# Shaping a minibinder against the abrin-c lectin domain

The starting design is a 63-residue minibinder with three helices, and it has no well-defined place on its target, the ricin B-type lectin domain of abrin-c from Abrus precatorius. Every structure and binding change described here is a computational prediction, not an observation.

Target sequence: TSPFVTSISGYSDLCMQAQGSNVWLADCDNNKKEQQWALYTDGSIRSVQNTNNCLTSKDHKQGSPIVLMACSNGWASQRWLFKNDGSIYNLHDDMVMDVKRSDPSLKEIILHPYHGKPNQIWLTL

Starting binder: MEEILEKMTAEELRELHRALVEEYKYERRQSKHGYDGKRVAKLLQEVFRAQMKLHDKAFRENQ

Modelled complex:
């Protein structure tokens, strides 16, 4: 199945960027492969640089970081839904991707209950 | 808008999305002049939802 490839823009118009196993926001740059994400129909969001690297809710708890880990079939912490409210939602944890304290300089995207403020709103570009 | 999007092909939706992305970037560059891109961002979300609906349908039909 061919994935949908996109950049993901969030808080302060910054783009989601892979950096090793870390994920944070950085200035958007169409030439950076680190900012290209493949959205698979199984709900996984994978790095285009390595399609065996999946965005993962590491600890399934509020405040836990979203990281890149090896993709595993059926692993609920790697399943995400882009919802109409602009959030990227994990069904298993009933929580969303959130820029910690609305401060991208902390270099943390975390799992947090939905509240709808700008640090939980994402756009595919 | 939803009715129009539901009738579009994957290629048409991809082209529309690309065009809206460029419009969004332009409006964000003009933000100091009162443009904030909210309308275009909303359209981008609607197009993305249509793309995902079509992509998900293709997966189920090809399993």
């Amino acid at each position: 199945t061919s994935p949908f490839v996109t950049s993901i823009s969030g808080y302060s118009d910054l783009c989601m960027q892979a950096q090793g196993s870390n994920v944070w926001l950085a200035d958007c740059d169409n030439n950076k492969k680190e900012q290209q994400w493949a959205l698979y129909t199984d709900g996984s969001i994978r790095s285009v640089q390595n399609t065996n690297n999946c965005l993962t809710s590491k600890d399934h708890k509020q405040g836990s970081p979203i990281v890149l880990m090896a993709c595993s079939n059926g692993w609920a912490s790697q399943r995400w839904l882009f919802k109409n409210d602009g959030s990227i939602y994990n069904l298993h944890d009933d929580m969303v991707m959130d820029v910690k304290r609305s401060d991208p300089s902390l270099k943390e995207i975390i799992l947090h209950p939905y509240h709808g403020k700008p640090n939980q709103i994402w756009l595919t570009l | 808008m939803e009715e129009i999007l539901e009738k579009m092909t994957a290629e048409e939706l991809r082209e529309l999305h690309r065009a809206l992305v460029e419009e969004y970037k332009y409006e964000r560059r003009q933000s100091k002049h009162g443009y904030d891109g909210k309308r275009v961002a909303k359209l981008l979300q609607e197009v993305f939802r249509a793309q995902m609906k079509l992509h998900d349908k293709a997966f189920r039909e090809n399993q």

Each candidate makes replacements in the best binder so far, called the incumbent, and is compared with it. Residues belong to the binder unless marked as the target's.

## 1. Along helix 3

Q: None of the starting residues has a dependable partner. What do E46→M, D56→E and F59→W do?

A: The modelled interface improves, and this candidate becomes the incumbent. W59 rests against target T41, E56 grazes it, and M46 finds no lasting contact. The broad tryptophan ring may offer a foothold, though the three replacements are not tested separately.

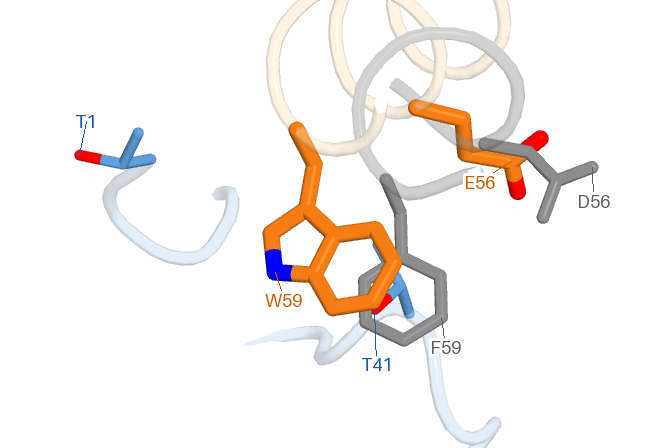
F59→W and D56→E near target T1 and T41, with old side chains in gray, new ones in orange and target residues in blue. Only one of the repeated predictions is pictured each time, with dashes for its possible hydrogen bonds; only those that persist from model to model count as bonds in the text.

## 2. Position 25

Q: K25, on helix 2, only brushes target N30. How does K25→R fare?

A: It is predicted to strengthen binding and is kept. R25 makes the same glancing contact, so the contacts leave the gain unexplained.

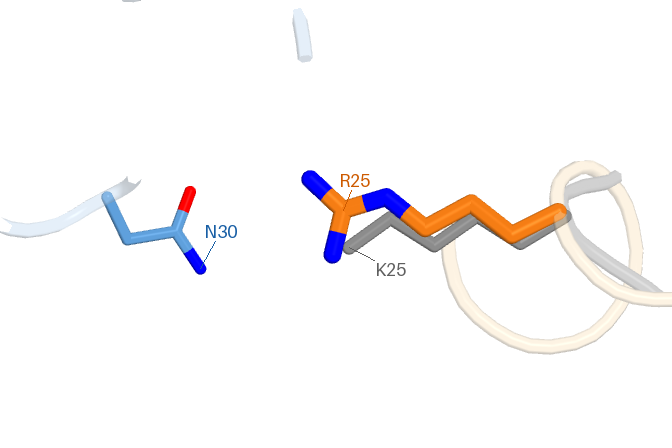
K25→R beside target N30.

## 3. Helices 2 and 3 together

Q: H17 hydrogen-bonds to the backbone of target T124 and lies against target L125, while A41 and Q45 both touch target L123. What follows from H17→N, A41→V and Q45→A?

A: Predicted binding is improved, and all three carry forward. The binder shifts position. N17 keeps the backbone bond, V41 meets target D85 and I121, and A45 meets target N84.

V21 now contacts target L123, Y24 contacts target I121, and R25 hydrogen-bonds to target S9. Meanwhile, Y24 and R28 let go of target D13, and L44 of target L123. The new seating may matter more than any single side chain.

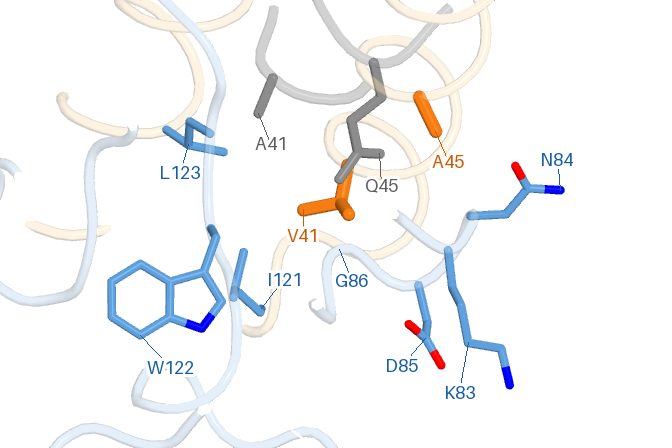
Q45→A and A41→V among target N84, D85, I121 and L123.

## 4. Positions 15, 17 and 48

Q: E15 has no regular partner, N17 bonds to the backbone of target T124, and F48 sits against target F4, L39, F82 and T124. What about E15→R, N17→R and F48→I?

A: The modelled interface deteriorates sharply, and the incumbent stays. The candidate has no reliable placement. Long arginine may not reproduce the close backbone bond, or isoleucine, which branches near the backbone, may fit the hydrophobic patch poorly.

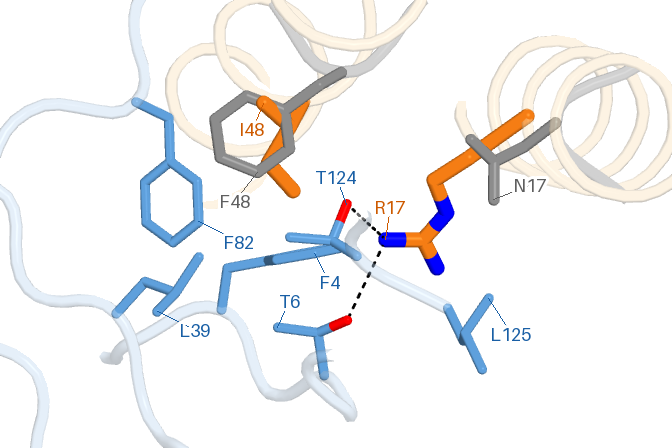
F48→I and N17→R near target F4, L39, F82 and T124.

## 5. Polar side chains

Q: N17 bonds to target T124, R25 hydrogen-bonds to target S9 and forms a salt bridge with target D13, and E56 skims target T1. What happens with N17→D, R25→S and E56→D?

A: This is expected to be a far weaker binder, and it is dropped. No clear binding position emerges. Serine lacks arginine's reach and charge, and aspartate cannot donate a hydrogen bond as asparagine can, so either could contribute.

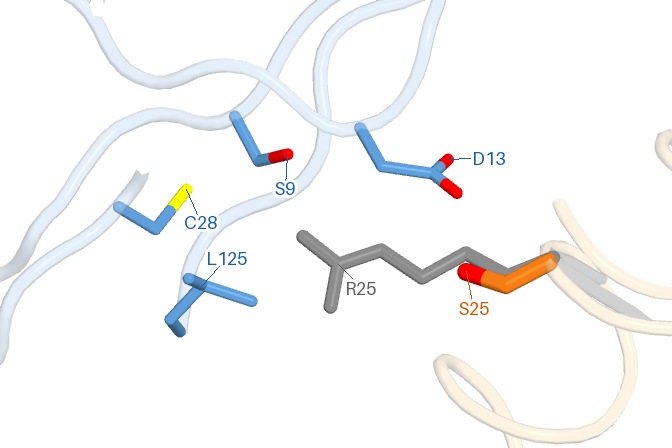
R25→S, overlaid on the earlier design's pose, near target S9 and D13.

## 6. Position 48

Q: F48 occupies the patch formed by target F4, L39, F82 and T124. What does F48→L do?

A: It is predicted to improve binding and joins the incumbent. L48 touches the same four residues. M52 now reaches target L39, and K42 takes over from A45 against target N84. Leucine is still hydrophobic but smaller, which probably lets helix 3 settle more comfortably.

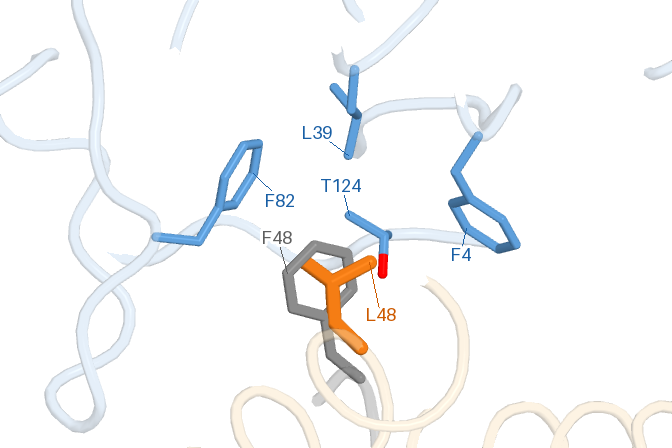
F48→L against target F4, L39, F82 and T124.

## 7. The loop

Q: H33 lies in a loop, with no consistent target contact. What is the effect of H33→P?

A: Predicted binding is essentially unchanged, so H33 stays. P33 also makes no lasting contact, and the loop apparently tolerates its rigidity.

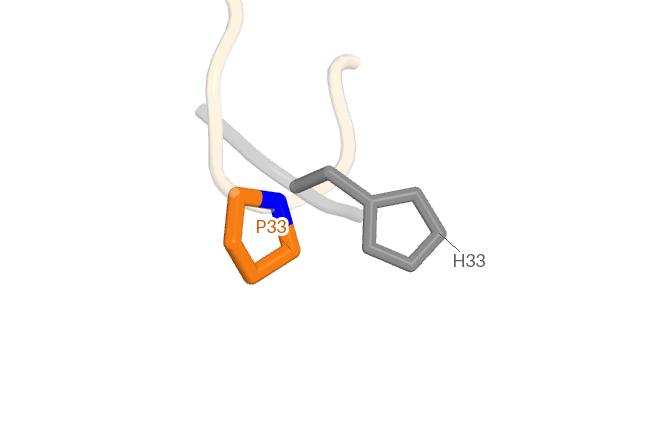
H33→P, with no target residue close enough to draw.

## 8. Position 30

Q: Q30, on helix 2, has no regular partner on the target. How does Q30→S compare?

A: The modelled interface is about as good as before, and the incumbent stands. S30 has no partner either, so shortening this side chain probably removes nothing useful.

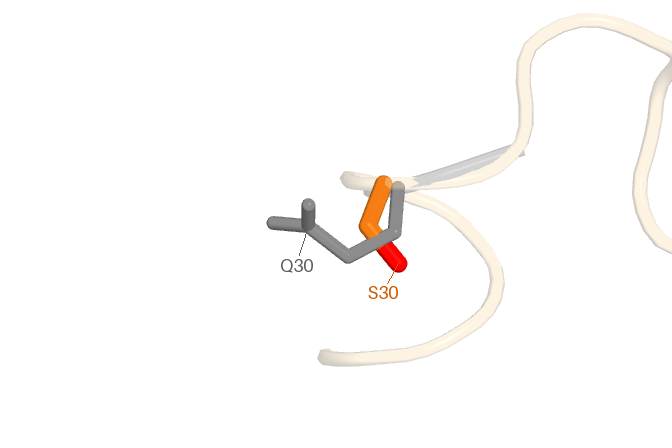
Q30→S, with no target residue near enough to show.

## 9. Positions 24, 25, 28 and 49

Q: Y24 leans on target L123, R25 engages target S9 and D13, R28 has no stable contact, and R49 hydrogen-bonds to target N84. What comes of Y24→L, R25→E, R28→Y and R49→Q?

A: The set is predicted to impair binding severely and is discarded. The binder no longer has a dependable placement. Three positive charges disappear, and E25 would put an acid beside acidic target D13, a plausible cause that is not isolated here.

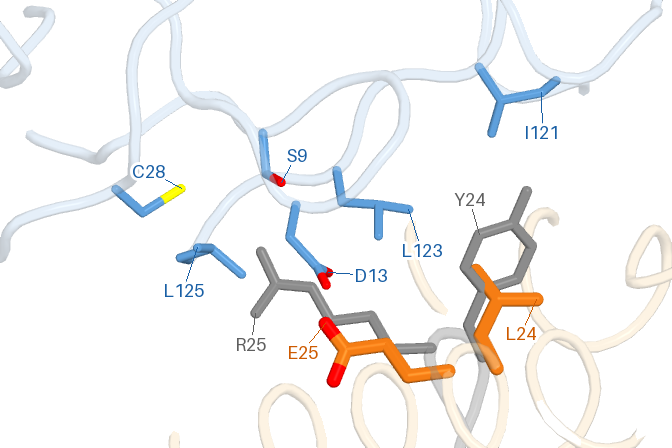
R25→E and Y24→L near target S9, D13, I121 and L123.

## 10. Glutamines on helix 3

Q: V41 touches target D85 and I121, L48 fills the hydrophobic patch, and E56 hydrogen-bonds to target T1. What do V41→Q, L48→Q and E56→Q produce?

A: Predicted binding is greatly reduced, so none is kept. Q41 retains only target I121, Q48 only target T124, and Q56 moves to target T41. L44 and A45 pick up target L123 and N84, without making up the loss. A polar amide at 48 is probably a poor partner for target F4, L39 and F82.

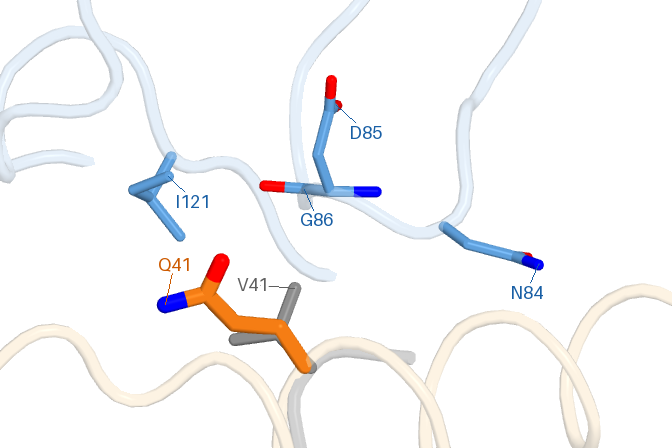
V41→Q near target N84, D85, G86 and I121.

## 11. Positions 6, 42, 44 and 54

Q: K42 rests on target N84, L44 grazes target L123, and E6 and L54 have no steady partners. What results from E6→A, K42→A, L44→A and L54→E?

A: This candidate is expected to be a stronger binder and becomes the incumbent. A42 still touches target N84 and adds a backbone-to-backbone hydrogen bond with it. A44 still grazes target L123, while A6 and E54 remain uninvolved.

R49 gains a bond to the backbone of target F82 and E56 settles against target T1, though V41 loses target D85. Smaller side chains may let helix 3 approach more closely, but the credit belongs to the group.

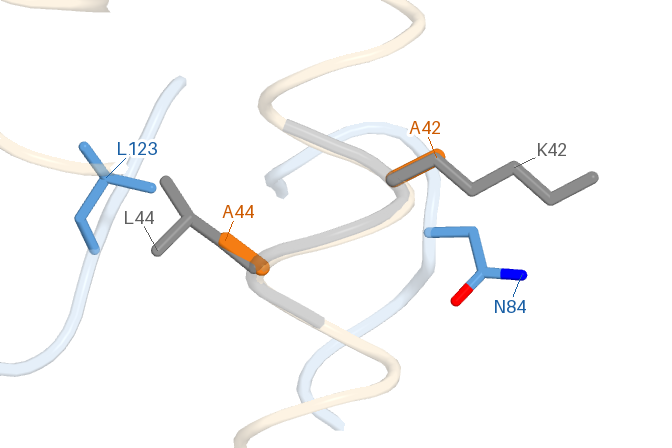
K42→A and L44→A beside target N84 and L123.

## 12. Positions 28, 41, 55 and 59

Q: R28 brushes target P118, V41 contacts target I121, and W59 covers target T1 and S2. H55 hydrogen-bonds to target S2 and P3 and lies against target F4. How do R28→M, V41→S, H55→N and W59→N fare?

A: The modelled interface deteriorates greatly, and the incumbent holds. M28 rests on target P118, but S41 only skims its neighbours. N55 keeps a backbone bond to target S2 and contact with F4 while losing its other hydrogen bonds. N59 stays on target T1 and S2, adding a backbone bond to the latter, and E56 stops packing against target T1. Losing two rings and a valine probably leaves a less snug fit.

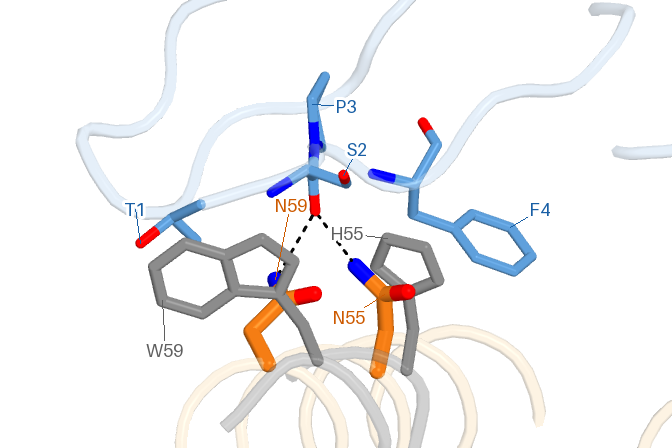
H55→N and W59→N along target T1, S2, P3 and F4.

## 13. Position 49

Q: R49 hydrogen-bonds to target N84 and the backbone of target F82. What does R49→S change?

A: Predicted binding stays about level, and R49 is retained. S49 makes neither bond, suggesting that they add little overall, perhaps because water can satisfy the same groups.

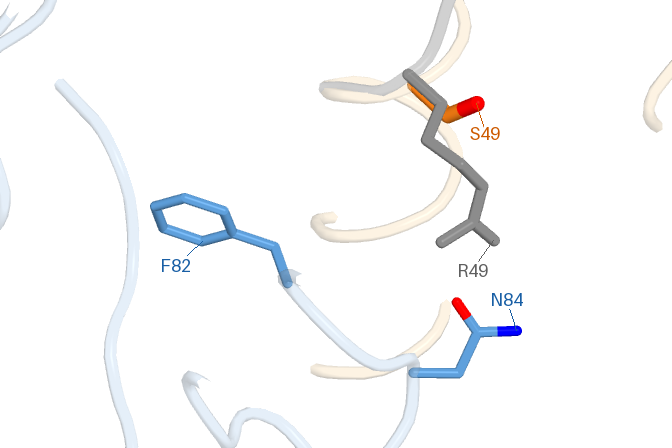
R49→S near target F82 and N84.

## 14. Positions 29, 41 and 48

Q: R29 forms a salt bridge with target D13, V41 touches target I121, and L48 sits in the hydrophobic patch. What about R29→A, V41→Y and L48→F?

A: Together they are predicted to weaken binding substantially and are set aside. A29 loses the bridge, and E56 no longer packs against target T1. Y41 spreads over target D85, G86 and I121, while F48 keeps leucine's partners. The lost charge pair may be costly, and restoring phenylalanine reverses the favorable replacement of candidate 6.

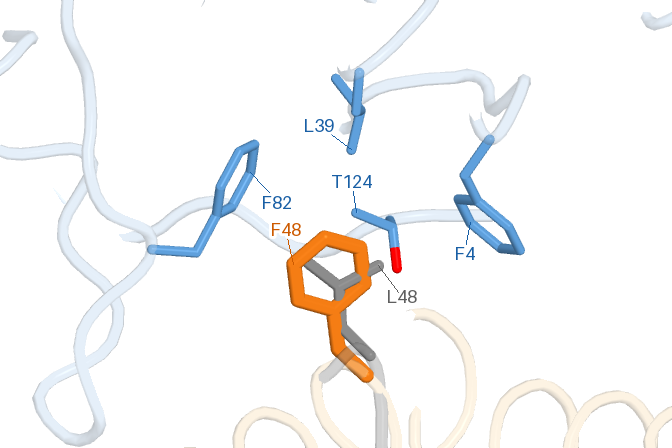
L48→F against target F4, L39, F82 and T124.

## 15. Position 25 again

Q: R25 hydrogen-bonds to target S9 and pairs with target D13. What happens with R25→K?

A: Predicted binding is roughly unchanged, and R25 stays. K25 still lies against target D13, without the salt bridge or the hydrogen bond, and E56 loses its packing on target T1. A long, positive side chain may suffice here. Arginine's advantage in candidate 2 came before the binder shifted.

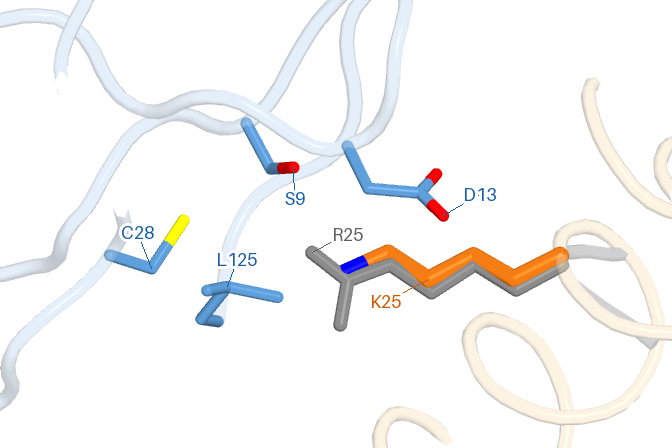
R25→K near target S9 and D13.

## 16. Charges and rings

Q: Y24 touches target L123, R29 pairs with target D13, A42 bonds to target N84, and E56 bonds to target T1. What do Y24→H, R29→E, A42→Y and E56→K do?

A: The candidate is expected to be a weaker binder and is not adopted. H24 keeps target L123, but E29 brings a like charge close to target D13. Y42 touches target N84 without the backbone bond, and K56 merely grazes target T1. R49 loses its bond to target F82, and H55 loosens on target S2. Repulsion and crowding may both contribute.

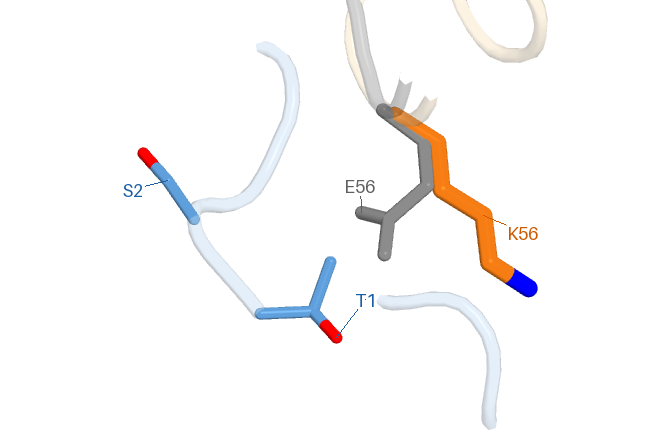
E56→K beside target T1 and S2.

## 17. Positions 28, 48, 49 and 56

Q: R28 brushes target P118, L48 fills the hydrophobic patch, R49 bonds to target F82 and N84, and E56 bonds to target T1. What follows from R28→Q, L48→A, R49→Q and E56→I?

A: Predicted binding is sharply reduced, and the incumbent remains. Q28 still brushes target P118, A48 only grazes target T124, Q49 has no lasting partner, and I56 skims target T41. Since R49's bonds were dispensable in candidate 13, the vacated hydrophobic patch is a likelier cause.

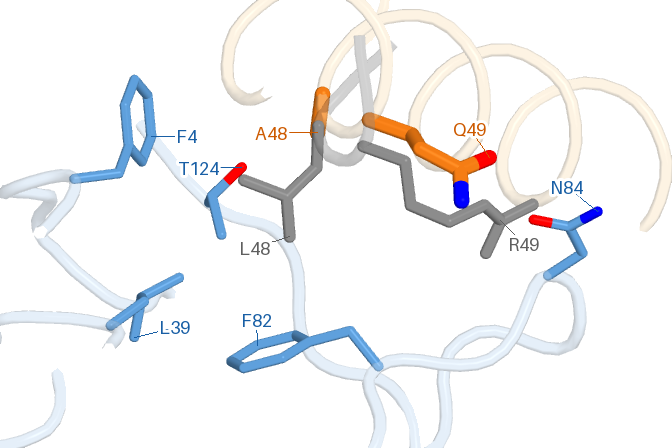
L48→A and R49→Q near target F4, L39, F82, N84 and T124.

## What this target wants

The best design is candidate 11, which carries the replacements from candidates 1, 2, 3, 6 and 11. It has a confidently modelled interface and is expected to be a far stronger binder than the start.

Final binder: MEEILAKMTAEELRELNRALVEEYRYERRQSKHGYDGKRVVALAAMVLRAQMKEHEKAWRENQ

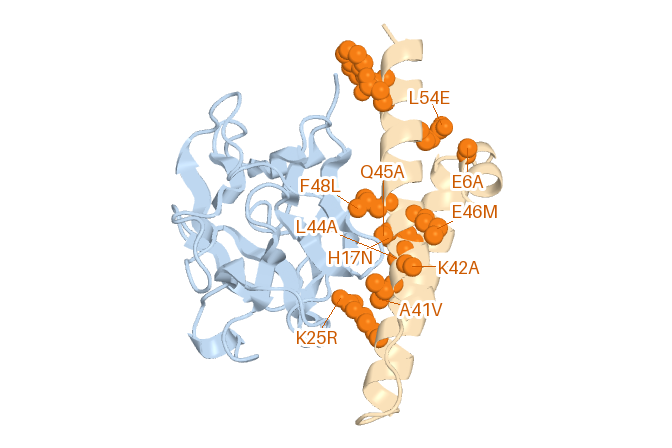
The final complex, with the target in pale blue, the binder in pale orange and side chains that differ from the start as orange spheres.

The predictions favor a medium-sized hydrophobic side chain at 48, against target F4, L39, F82 and T124. Leucine outperforms phenylalanine in a direct comparison, and Q51 and M52 extend the contact over target F4.

Other preferences rest mostly on grouped replacements. On helix 3, they favor valine at 41 against target I121 and a small residue at 42 beside target N84, which M46 also touches. H55, E56 and W59 supply rings and hydrogen bonds along the target's first few residues. On helix 2, they favor a hydrogen-bonding N17 at the backbone of target T124, nonpolar surface from V21 and Y24 over target L123, and long, positive side chains at 25 and 29 facing target D13. Positions 30, 33 and 49 each tolerate the one replacement tested alone.

The predictions argue against acids near target D13, a polar or tiny residue at 48, bulk at 42, and removing the rings at 55 and 59 together.